The protein component of ribonuclease P poses a mixed chemical problem. The site studied here combines a greasy, partly aromatic patch with a rim rich in lysine and arginine. A binder must bury nonpolar side chains against the patch, answer the positive charges with negative ones, and satisfy the polar groups between them. The binder here is a 68-residue minibinder of three helices.

Target sequence: MGDQSPDVDQADHHFRDAYRLRKTDEYSSVFAFKRAIKGRYLIVHFRPNGGDTARLGVVVAKKLARRAVERNRIKRVVREGFRLQRGTLPALDMIVRLHRPLKDATRTSVHEDLSGLLRRLPG

Starting binder sequence: SPQRERDERRVLRILEEGRKELKELGVSKEKIEVILRLAYEFAKKNGFGNFSRKEIFDYLDILESLQQ

Predicted structure:
């Protein structure tokens, strides 16, 4: 009576898809707003979305992380950090993008950089 | 207006230079056309006067990141 683990997993999956920017138009809209905060490795571009929840897009340029496995690992770290903090984030569409090569980041957690940036978001 | 027309001609010149750069980087012809269309529509919607080469490469990065 109270075991909701399977339902919670399915709900988390559906909510993750609902909280992603998926179309180029959505990315363009955020970039056009021209607001951003910069951390050591990441930049967060953002725009108020008029809704009730934050949404995320992730950009990792090939010139900064040439191997697909590296880019996917960065995206996963960012998506996990967003998911864990989503309930406290303001209703912004945001794009988190890498701005520095990761070879210098082996000692610095991308997770910690993201967490600091998310705390600095307005609202 | 004459200013808007001048700014648009500048944008078109930048897009053609970007086409050459994307081709040199090995970007497929199909993807180049998508990038240039998106960049032009962005410039048209947000004002031709603020457009720069940077937008072309932002769209390259977006498209490559979405293809994962």
């Amino acid at each position: 009576m109270g075991d909701q683990s399977p339902d919670v997993d399915q709900a988390d999956h559906h909510f993750r898809d609902a909280y992603r920017l998926r179309k180029t138009d959505e990315y363009s809209s955020v970039f056009a707003f021209k607001r951003a905060i910069k951390g050591r490795y990441l930049i967060v571009h953002f725009r108020p979305n008029g809704g009730d929840t934050a949404r995320l897009g992730v950009v990792v340029a090939k010139k900064l992380a040439r191997r697909a496995v590296e880019r996917n690992r960065i995206k996963r770290v960012v998506r996990e950090g967003f998911r864990l903090q989503r309930g406290t984030l303001p209703a912004l569409d945001m794009i988190v993008r890498l701005h520095r090569p990761l070879k210098d980041a082996t000692r610095t957690s991308v997770h910690e950089d993201l967490s600091g940036l998310l705390r600095r978001l307005p609202g | 207006s004459p200013q808007r027309e001048r700014d648009e001609r500048r944008v078109l010149r930048i897009l053609e230079e970007g086409r050459k750069e994307l081709k040199e980087l090995g970007v497929s012809k199909e993807k180049i056309e998508v990038i240039l269309r998106l960049a032009y529509e962005f410039a048209k919607k947000n004002g031709f006067g603020n457009f720069s080469r940077k937008e072309i490469f932002d769209y390259l990065d977006i498209l490559e990141s979405l293809q994962q």

All structures and binding effects described here were computed by models, and none was measured in an experiment.

In the starting model, helix 3 of the binder did most of the work. Its Ile62 and Leu66 lay against target Tyr27, with Ile62 also reaching target Phe31. Binder Asp58 and Asp61 formed salt bridges with target Arg97, and binder Glu64 paired with target Lys62. From helix 2, binder Leu38 and Phe42 met target Thr24 and Ala32. This design was the first parent sequence.

## Variant 1: Y59A and L66K

This variant made two swaps in helix 3, Y59A and L66K, and was predicted to diminish binding severely. In the parent sequence, binder Tyr59 hydrogen-bonded to target Ser28, and binder Leu66 packed against target Tyr27. The variant's own placement was too uncertain to read new contacts from. Alanine cannot make the tyrosine's side-chain hydrogen bond, and lysine puts a charge where a nonpolar group had been; either could have contributed. The parent sequence was kept.

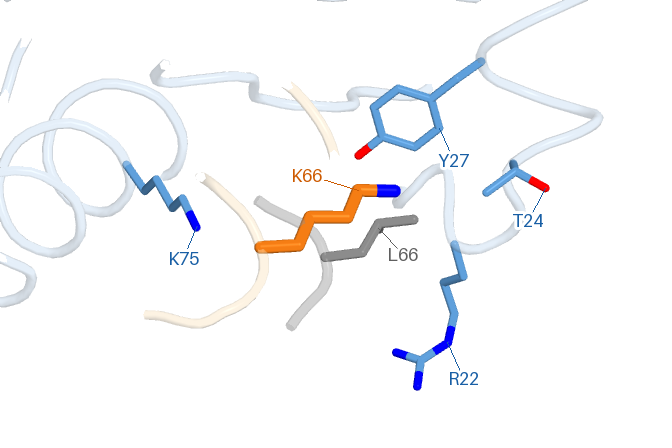
L66K, with the old side chain in gray, the new one in orange and target residues Arg22, Thr24, Tyr27 and Lys75 in blue, laid onto the earlier design's pose. Here and below, any dashes link polar atoms that lie close in one sampled model; the description keeps to bonds found in a majority of the models.

## Variant 2: S65L

Here a single swap, S65L, changed helix 3 near its end. Predicted affinity decreased greatly. The side chain of binder Ser65 had hydrogen-bonded to the backbone of target Val60, while its own backbone bonded to target Lys75. Leucine is bulkier and has no hydroxyl, so the side-chain bond could not form, which probably mattered. The model gave no reliable view of the leucine's contacts, and the parent sequence stayed unchanged.

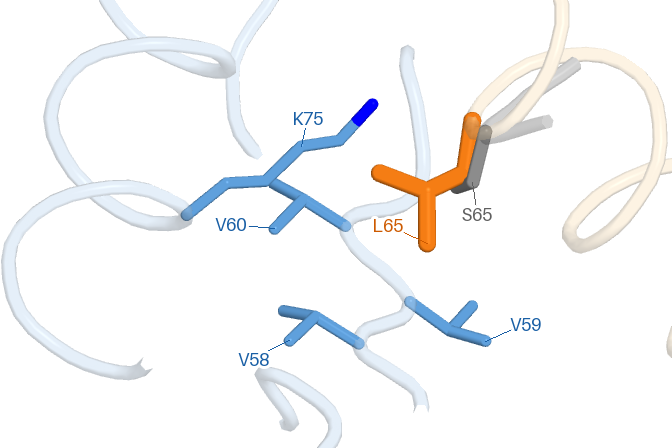
S65L, laid onto the earlier design's pose, with target residues Val58, Val59, Val60 and Lys75.

## Variant 3: L38I

The swap L38I, in helix 2, exchanged one nonpolar side chain for another of equal size but different branching. It was expected to be a weaker binder, by a plain margin. Yet binder Ile38 still packed against target Thr24, as Leu38 had, and binder Ile62 gained contact with that threonine too. The contacts therefore do not explain the loss. The parent sequence carried on as before.

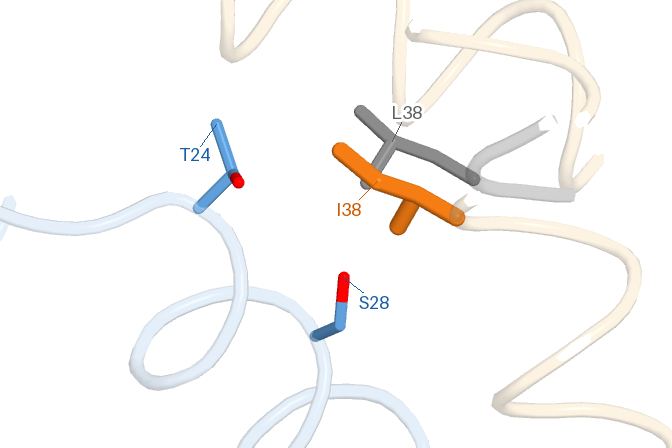
L38I, with target residues Thr24 and Ser28.

## Variant 4: D61E and L63Y

Two helix 3 swaps came together, D61E and L63Y, and the pair was predicted to weaken binding by a large margin. Binder Asp61 had packed on target Ala61 and formed a salt bridge with target Arg97; binder Leu63 made only slight contact with target Thr24. Glutamate keeps the charge but is longer, and tyrosine is much bulkier than leucine, so poor fit is a plausible cause. No dependable contacts were available to test that, or to separate the swaps. The parent sequence remained in place.

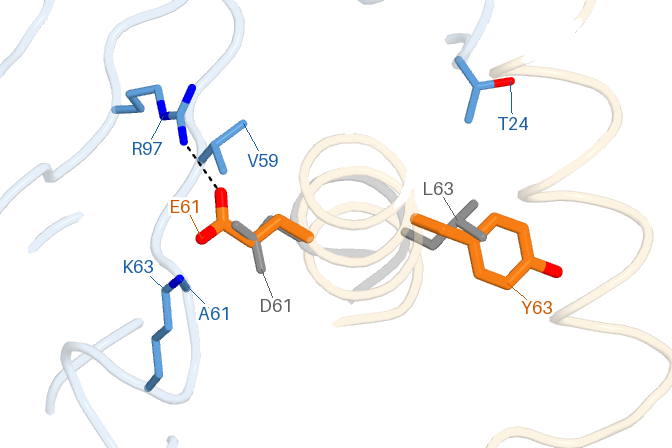
D61E and L63Y, with target residues Thr24, Val59, Ala61, Lys63 and Arg97.

## Variant 5: S65K and Q68Y

This variant joined S65K, in helix 3, to Q68Y, in the tail at the end of the chain. A much weaker binder was expected. Binder Ser65 had bonded to target Val60 and Lys75, and binder Gln68 had hydrogen-bonded to target Asn72. A lysine at 65 would bring positive charge near target Lys75, a likely handicap, though the tyrosine may share the blame. The variant's pose was too doubtful to settle it, and neither swap was adopted.

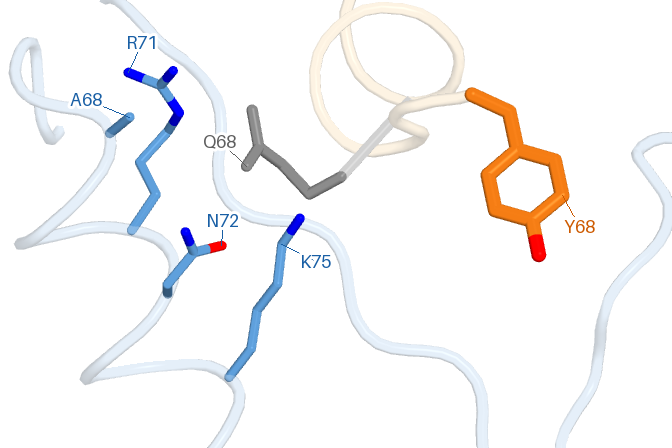
Q68Y, laid onto the earlier design's pose, with target residues Ala68, Arg71, Asn72 and Lys75.

## Variant 6: L38Y and S65A

L38Y in helix 2 was paired with S65A in helix 3. Predicted affinity decreased, plainly but not drastically. The parent's Leu38 had packed on target Thr24, and its Ser65 side chain had bonded to the backbone of target Val60. Alanine is small enough for the space but lacks the hydroxyl, so losing that bond is one reasonable explanation. The new contacts could not be read with confidence, and the parent sequence was retained.

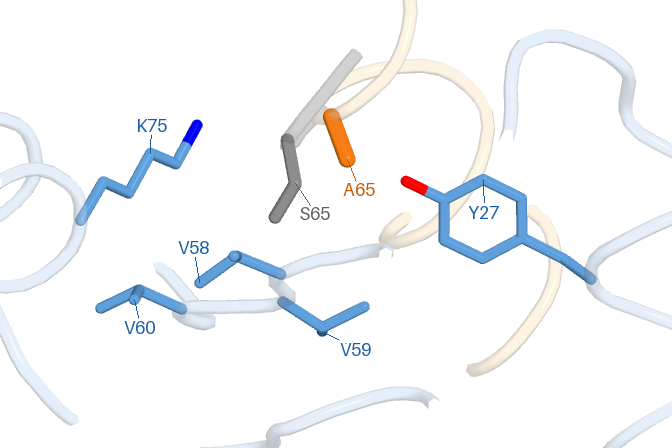
S65A, with target residues Tyr27, Val58, Val59, Val60 and Lys75.

## Variant 7: F42I and N46D

Both swaps, F42I and N46D, lay in helix 2, and together they were predicted to diminish binding strongly. Binder Phe42 had packed on target Ala32, which binder Asn46 only grazed. Isoleucine is nonpolar but lacks the broad aromatic ring, which may have cost packing. The new arrangement was not modelled reliably, so the aspartate's part is unknown. The parent sequence did not change.

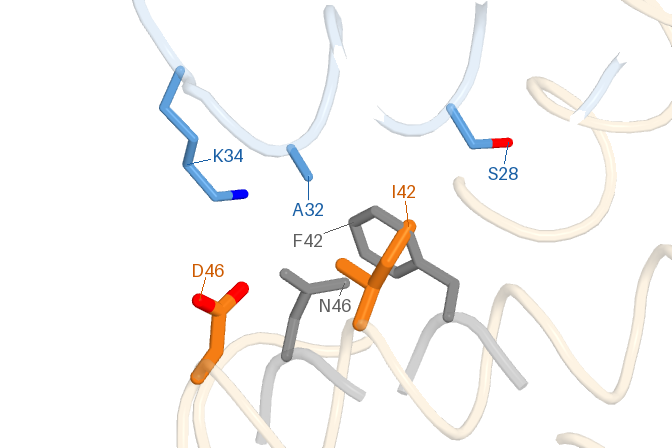
F42I and N46D, with target residues Ser28, Ala32 and Lys34.

## Variant 8: E55D and L66Q

In helix 3, E55D shortened an acidic side chain while L66Q made a nonpolar one polar. The result was expected to be a weaker binder, to a clear but moderate degree. Binder Glu55 had made only marginal contact with target Lys34, whereas binder Leu66 had packed on target Tyr27. Glutamine probably suits that nonpolar contact less well, although the uncertain pose leaves this untested. The parent sequence went forward unaltered.

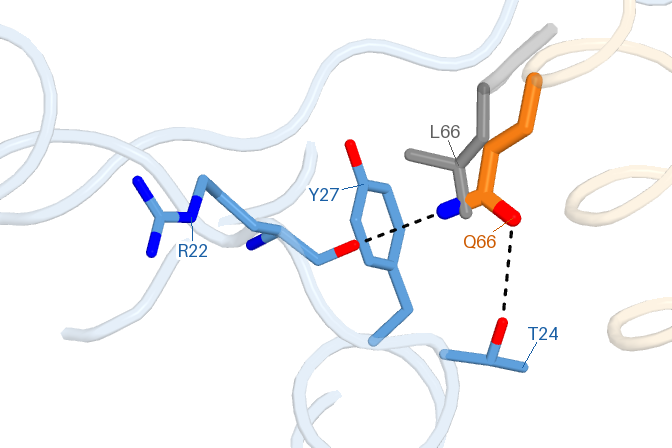
L66Q, with target residues Arg22, Thr24 and Tyr27.

## Variant 9: L38V and E55L

L38V trimmed a nonpolar side chain in helix 2, and E55L removed a negative charge from helix 3. Predicted affinity decreased by a large amount. The parent's Leu38 had packed on target Thr24, and its Glu55 had sat at the edge of target Lys34. Giving up an acid beside a lysine could plausibly hurt, but the swaps were not tested apart and the new contacts were unclear. The parent sequence held its place.

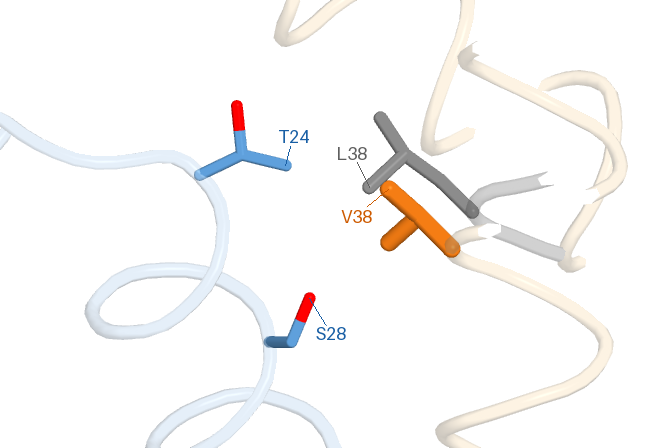
L38V, with target residues Thr24 and Ser28.

## Variant 10: F42K and L66A

This variant combined F42K in helix 2 with L66A in helix 3, and much weaker binding was predicted. The two original side chains had packed on target Ala32 and Tyr27 respectively. Lysine replaces an aromatic ring with a charge, and alanine offers far less surface than leucine, so lost nonpolar packing is the likely theme. No trustworthy pose showed which loss weighed more. Both swaps were dropped.

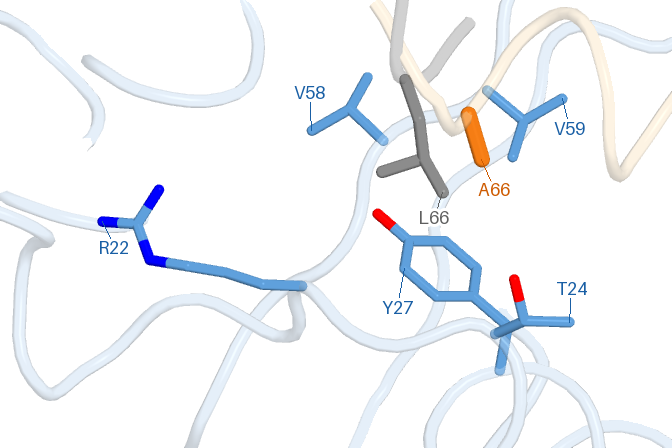
L66A, with target residues Arg22, Thr24, Tyr27, Val58 and Val59.

## Variant 11: D58Y and S65I

D58Y and S65I both altered helix 3, and the pair was expected to bind far more weakly. Binder Asp58 had formed a salt bridge with target Arg97, and the side chain of binder Ser65 had bonded to the backbone of target Val60. Neither replacement can preserve its predecessor's interaction: tyrosine lacks the negative charge and isoleucine lacks the hydroxyl. That fits the outcome, though the variant's contacts were not reliably modelled. The parent sequence was unchanged.

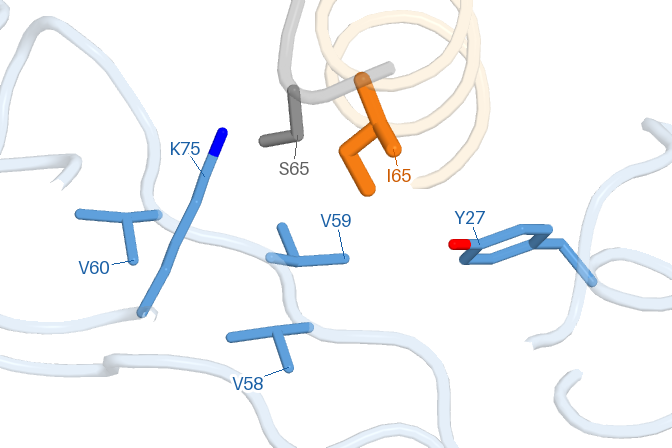
S65I, with target residues Tyr27, Val58, Val59, Val60 and Lys75.

## Variant 12: Y59M and L66Y

Two more helix 3 swaps, Y59M and L66Y, were predicted to reduce binding greatly. The parent's Tyr59 had hydrogen-bonded to target Ser28, which methionine's side chain is poorly equipped to do. Its Leu66 had packed on target Tyr27, where a tyrosine may be too bulky. Both ideas remain inferences, since the new placement was unreliable. The parent sequence was still the starting design.

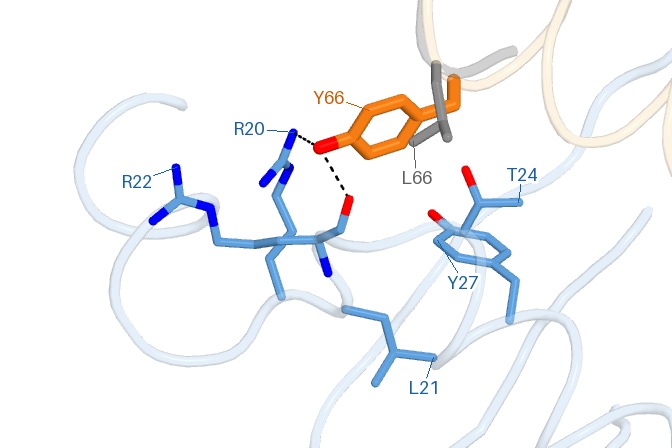
L66Y, with target residues Arg20, Leu21, Arg22, Thr24 and Tyr27.

## Variant 13: I62Y and Q68T

I62Y, in helix 3, was tried with Q68T in the tail, and the combination was predicted to boost binding. Binder Tyr62 kept the contacts with target Tyr27 and Phe31 and added target Val59, perhaps because its ring is larger. Binder Thr68 lost the bond to target Asn72. Elsewhere, binder Glu21 paired with target Lys63, Leu25 packed on that lysine, and the backbone of Asn50 bonded to target Lys34. Against this, Leu38 lost its contact with target Thr24, Glu64 its salt bridge with Lys62, and Ser65 its bond to Val60. The swaps cannot be credited separately; both entered the parent sequence.

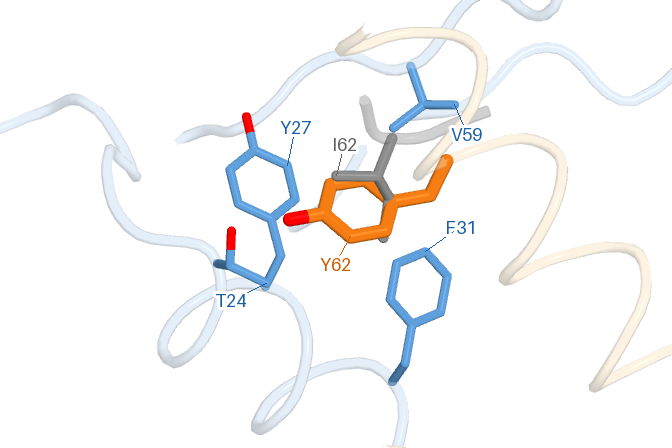
I62Y, with target residues Thr24, Tyr27, Phe31 and Val59.

## Variant 14: I32T and T68Q

I32T changed a helix 2 residue with no steady target contact, while T68Q restored the original tail glutamine. Predicted affinity increased. The side chain of binder Gln68 now hydrogen-bonded to the backbone of target Val60 and to target Arg71, against which it also packed. Binder Ser65 regained its bond to Val60, and binder Tyr62 bonded to the backbone of target Thr24. Glutamine's longer polar side chain offers a sensible reason, but Thr32 may also have contributed. Both swaps joined the parent sequence.

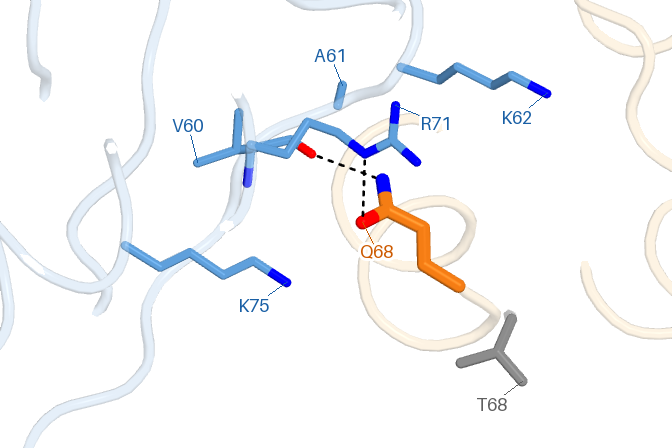
T68Q, with target residues Val60, Ala61, Lys62, Arg71 and Lys75.

## Variant 15: F51W and Y59R

F51W, in the loop before helix 3, accompanied Y59R within that helix. A far weaker binder was expected. Binder Trp51 still packed on target Lys34, as Phe51 had. Binder Arg59 kept the hydrogen bond to target Ser28 but no longer packed on target Phe31, and binder Gln68 gained a bond to target Lys75. Losing an aromatic ring and adding positive charge near a basic surface may both have hurt. The parent sequence was left as it was.

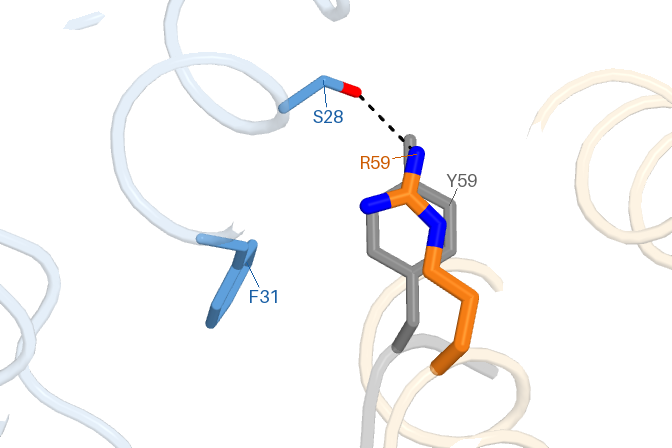
Y59R, with target residues Ser28 and Phe31.

## Variant 16: Y62E

One swap, Y62E, replaced the helix 3 aromatic with an acid, and it was predicted to boost binding. The contacts alone would not have suggested this. Binder Glu62 kept only target Val59, giving up Tyr27, Phe31 and the bond to the backbone of Thr24. Binder Phe42 and Asp58 did gain packing on target Phe31. A negative charge may suit the basic surroundings, although no salt bridge appeared. Glu62 became part of the parent sequence.

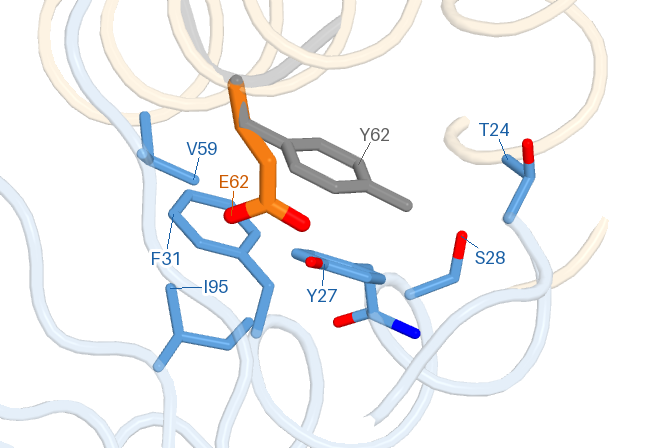
Y62E, with target residues Thr24, Tyr27, Ser28, Phe31, Val59 and Ile95.

## Variant 17: R10E

The swap R10E reversed a charge in helix 1, and predicted affinity stayed about the same. Neither binder Arg10 nor its glutamate replacement had a steady contact with the target. Distance from the interface is the simplest explanation for the flat result. The parent sequence kept its arginine.

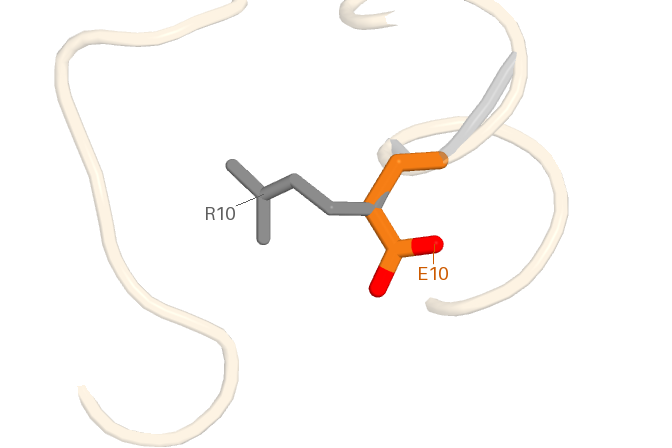
R10E, with no target residue close enough to be drawn.

## Variant 18: T32E and L38K

T32E and L38K both added charge to helix 2, and together they were expected to leave binding essentially unchanged. Position 32 had no steady target contact before or after. Binder Leu38 had only brushed target Thr24, while Lys38 hydrogen-bonded to it. That new bond brought no clear predicted benefit, and the parent sequence retained Thr32 and Leu38.

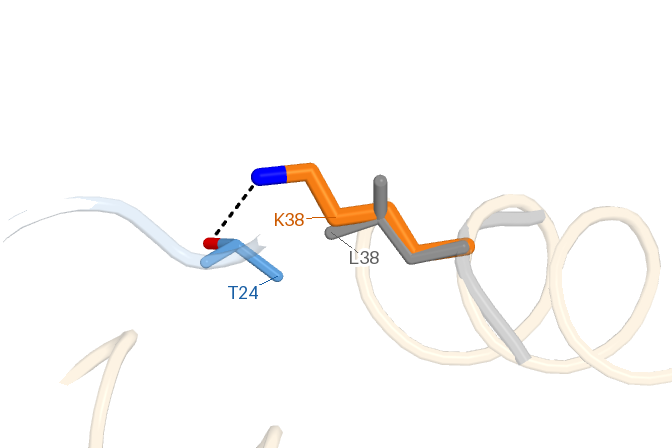
L38K, with target residue Thr24.

## Variant 19: V34E and E62I

V34E altered a helix 2 residue without steady target contact, and E62I returned position 62 to its original isoleucine. The pair was predicted to boost binding. Binder Ile62 packed on target Tyr27, Phe31, Val59 and Arg97, where Glu62 had touched only Val59. Greater nonpolar contact is a reasonable explanation, but Glu34 changed at the same time and may have helped. Both swaps were accepted.

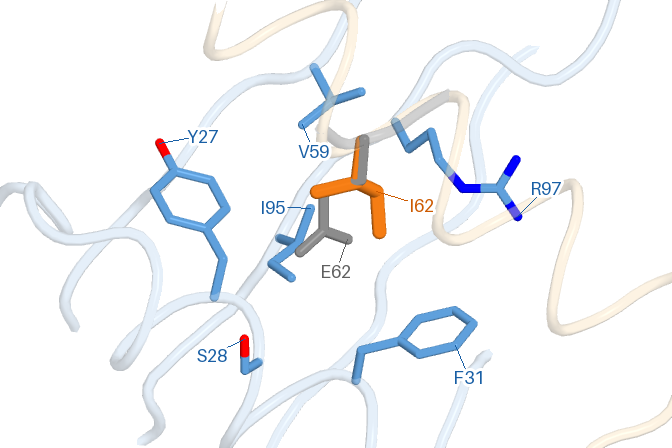
E62I, with target residues Tyr27, Ser28, Phe31, Val59, Ile95 and Arg97.

## The resulting design

This last parent sequence was the best overall, and was predicted to bind far more strongly than the starting design. Positions 62 and 68 had returned to their original residues, so only I32T and V34E separate the two sequences. The net predicted gain belongs to that pair, yet neither residue steadily touches the target. The contacts do not explain how they help; more polar side chains may suit the binder's own helix.

Final binder sequence: SPQRERDERRVLRILEEGRKELKELGVSKEKTEEILRLAYEFAKKNGFGNFSRKEIFDYLDILESLQQ

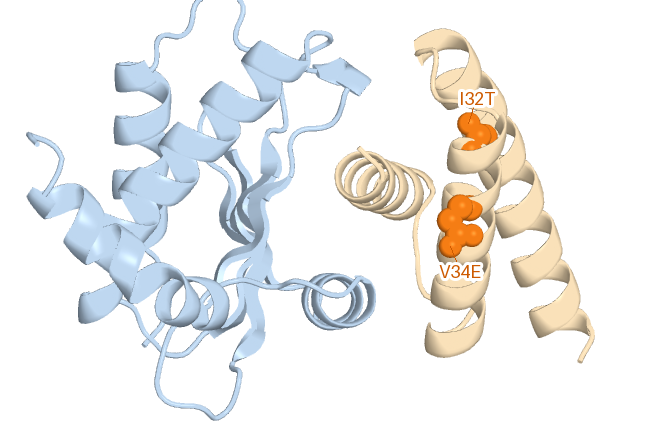
The whole final complex, with the target in pale blue, the binder in pale orange, and the side chains that differ from the start as orange spheres.

## What this target wants from a binder

The predictions favor a helix 3 that mixes nonpolar, acidic and small polar side chains. At position 65, serine was favored over leucine, tested alone, and over lysine, alanine and isoleucine, tested in pairs. A small side chain that can hydrogen-bond to the backbone of target Val60 seems to be needed. Position 66 appears to want a medium-sized nonpolar residue against target Thr24 and Tyr27: lysine, glutamine, alanine and tyrosine all accompanied losses, though always beside another swap. Tyrosine at 59 joins a hydrogen bond to target Ser28 with packing on Phe31, and alanine, methionine and arginine fared poorly there, again only in pairs.

Position 62 is more forgiving. Glutamate beat tyrosine in a direct test, and isoleucine, arriving with V34E, did better still while covering target Tyr27, Phe31, Val59 and Arg97. In helix 2, an aromatic at 42 is favored against target Ser28, Phe31 and Ala32.

The basic rim calls for acids. In the final model, binder Asp58 pairs with target Arg97, Glu55 with Lys34, and both Glu21 and Asp61 with Lys63. Removing the acid at 58 or 55 accompanied large predicted losses, and even the conservative D61E and E55D did not help in their pairs. In the tail, Gln68 is favored for reaching target Val60 and Arg71.

The predictions advise against adding positive charge at the core contacts, or bulk at position 65. They also show that a longer contact list does not guarantee a better design, and that residues away from the interface deserve testing too.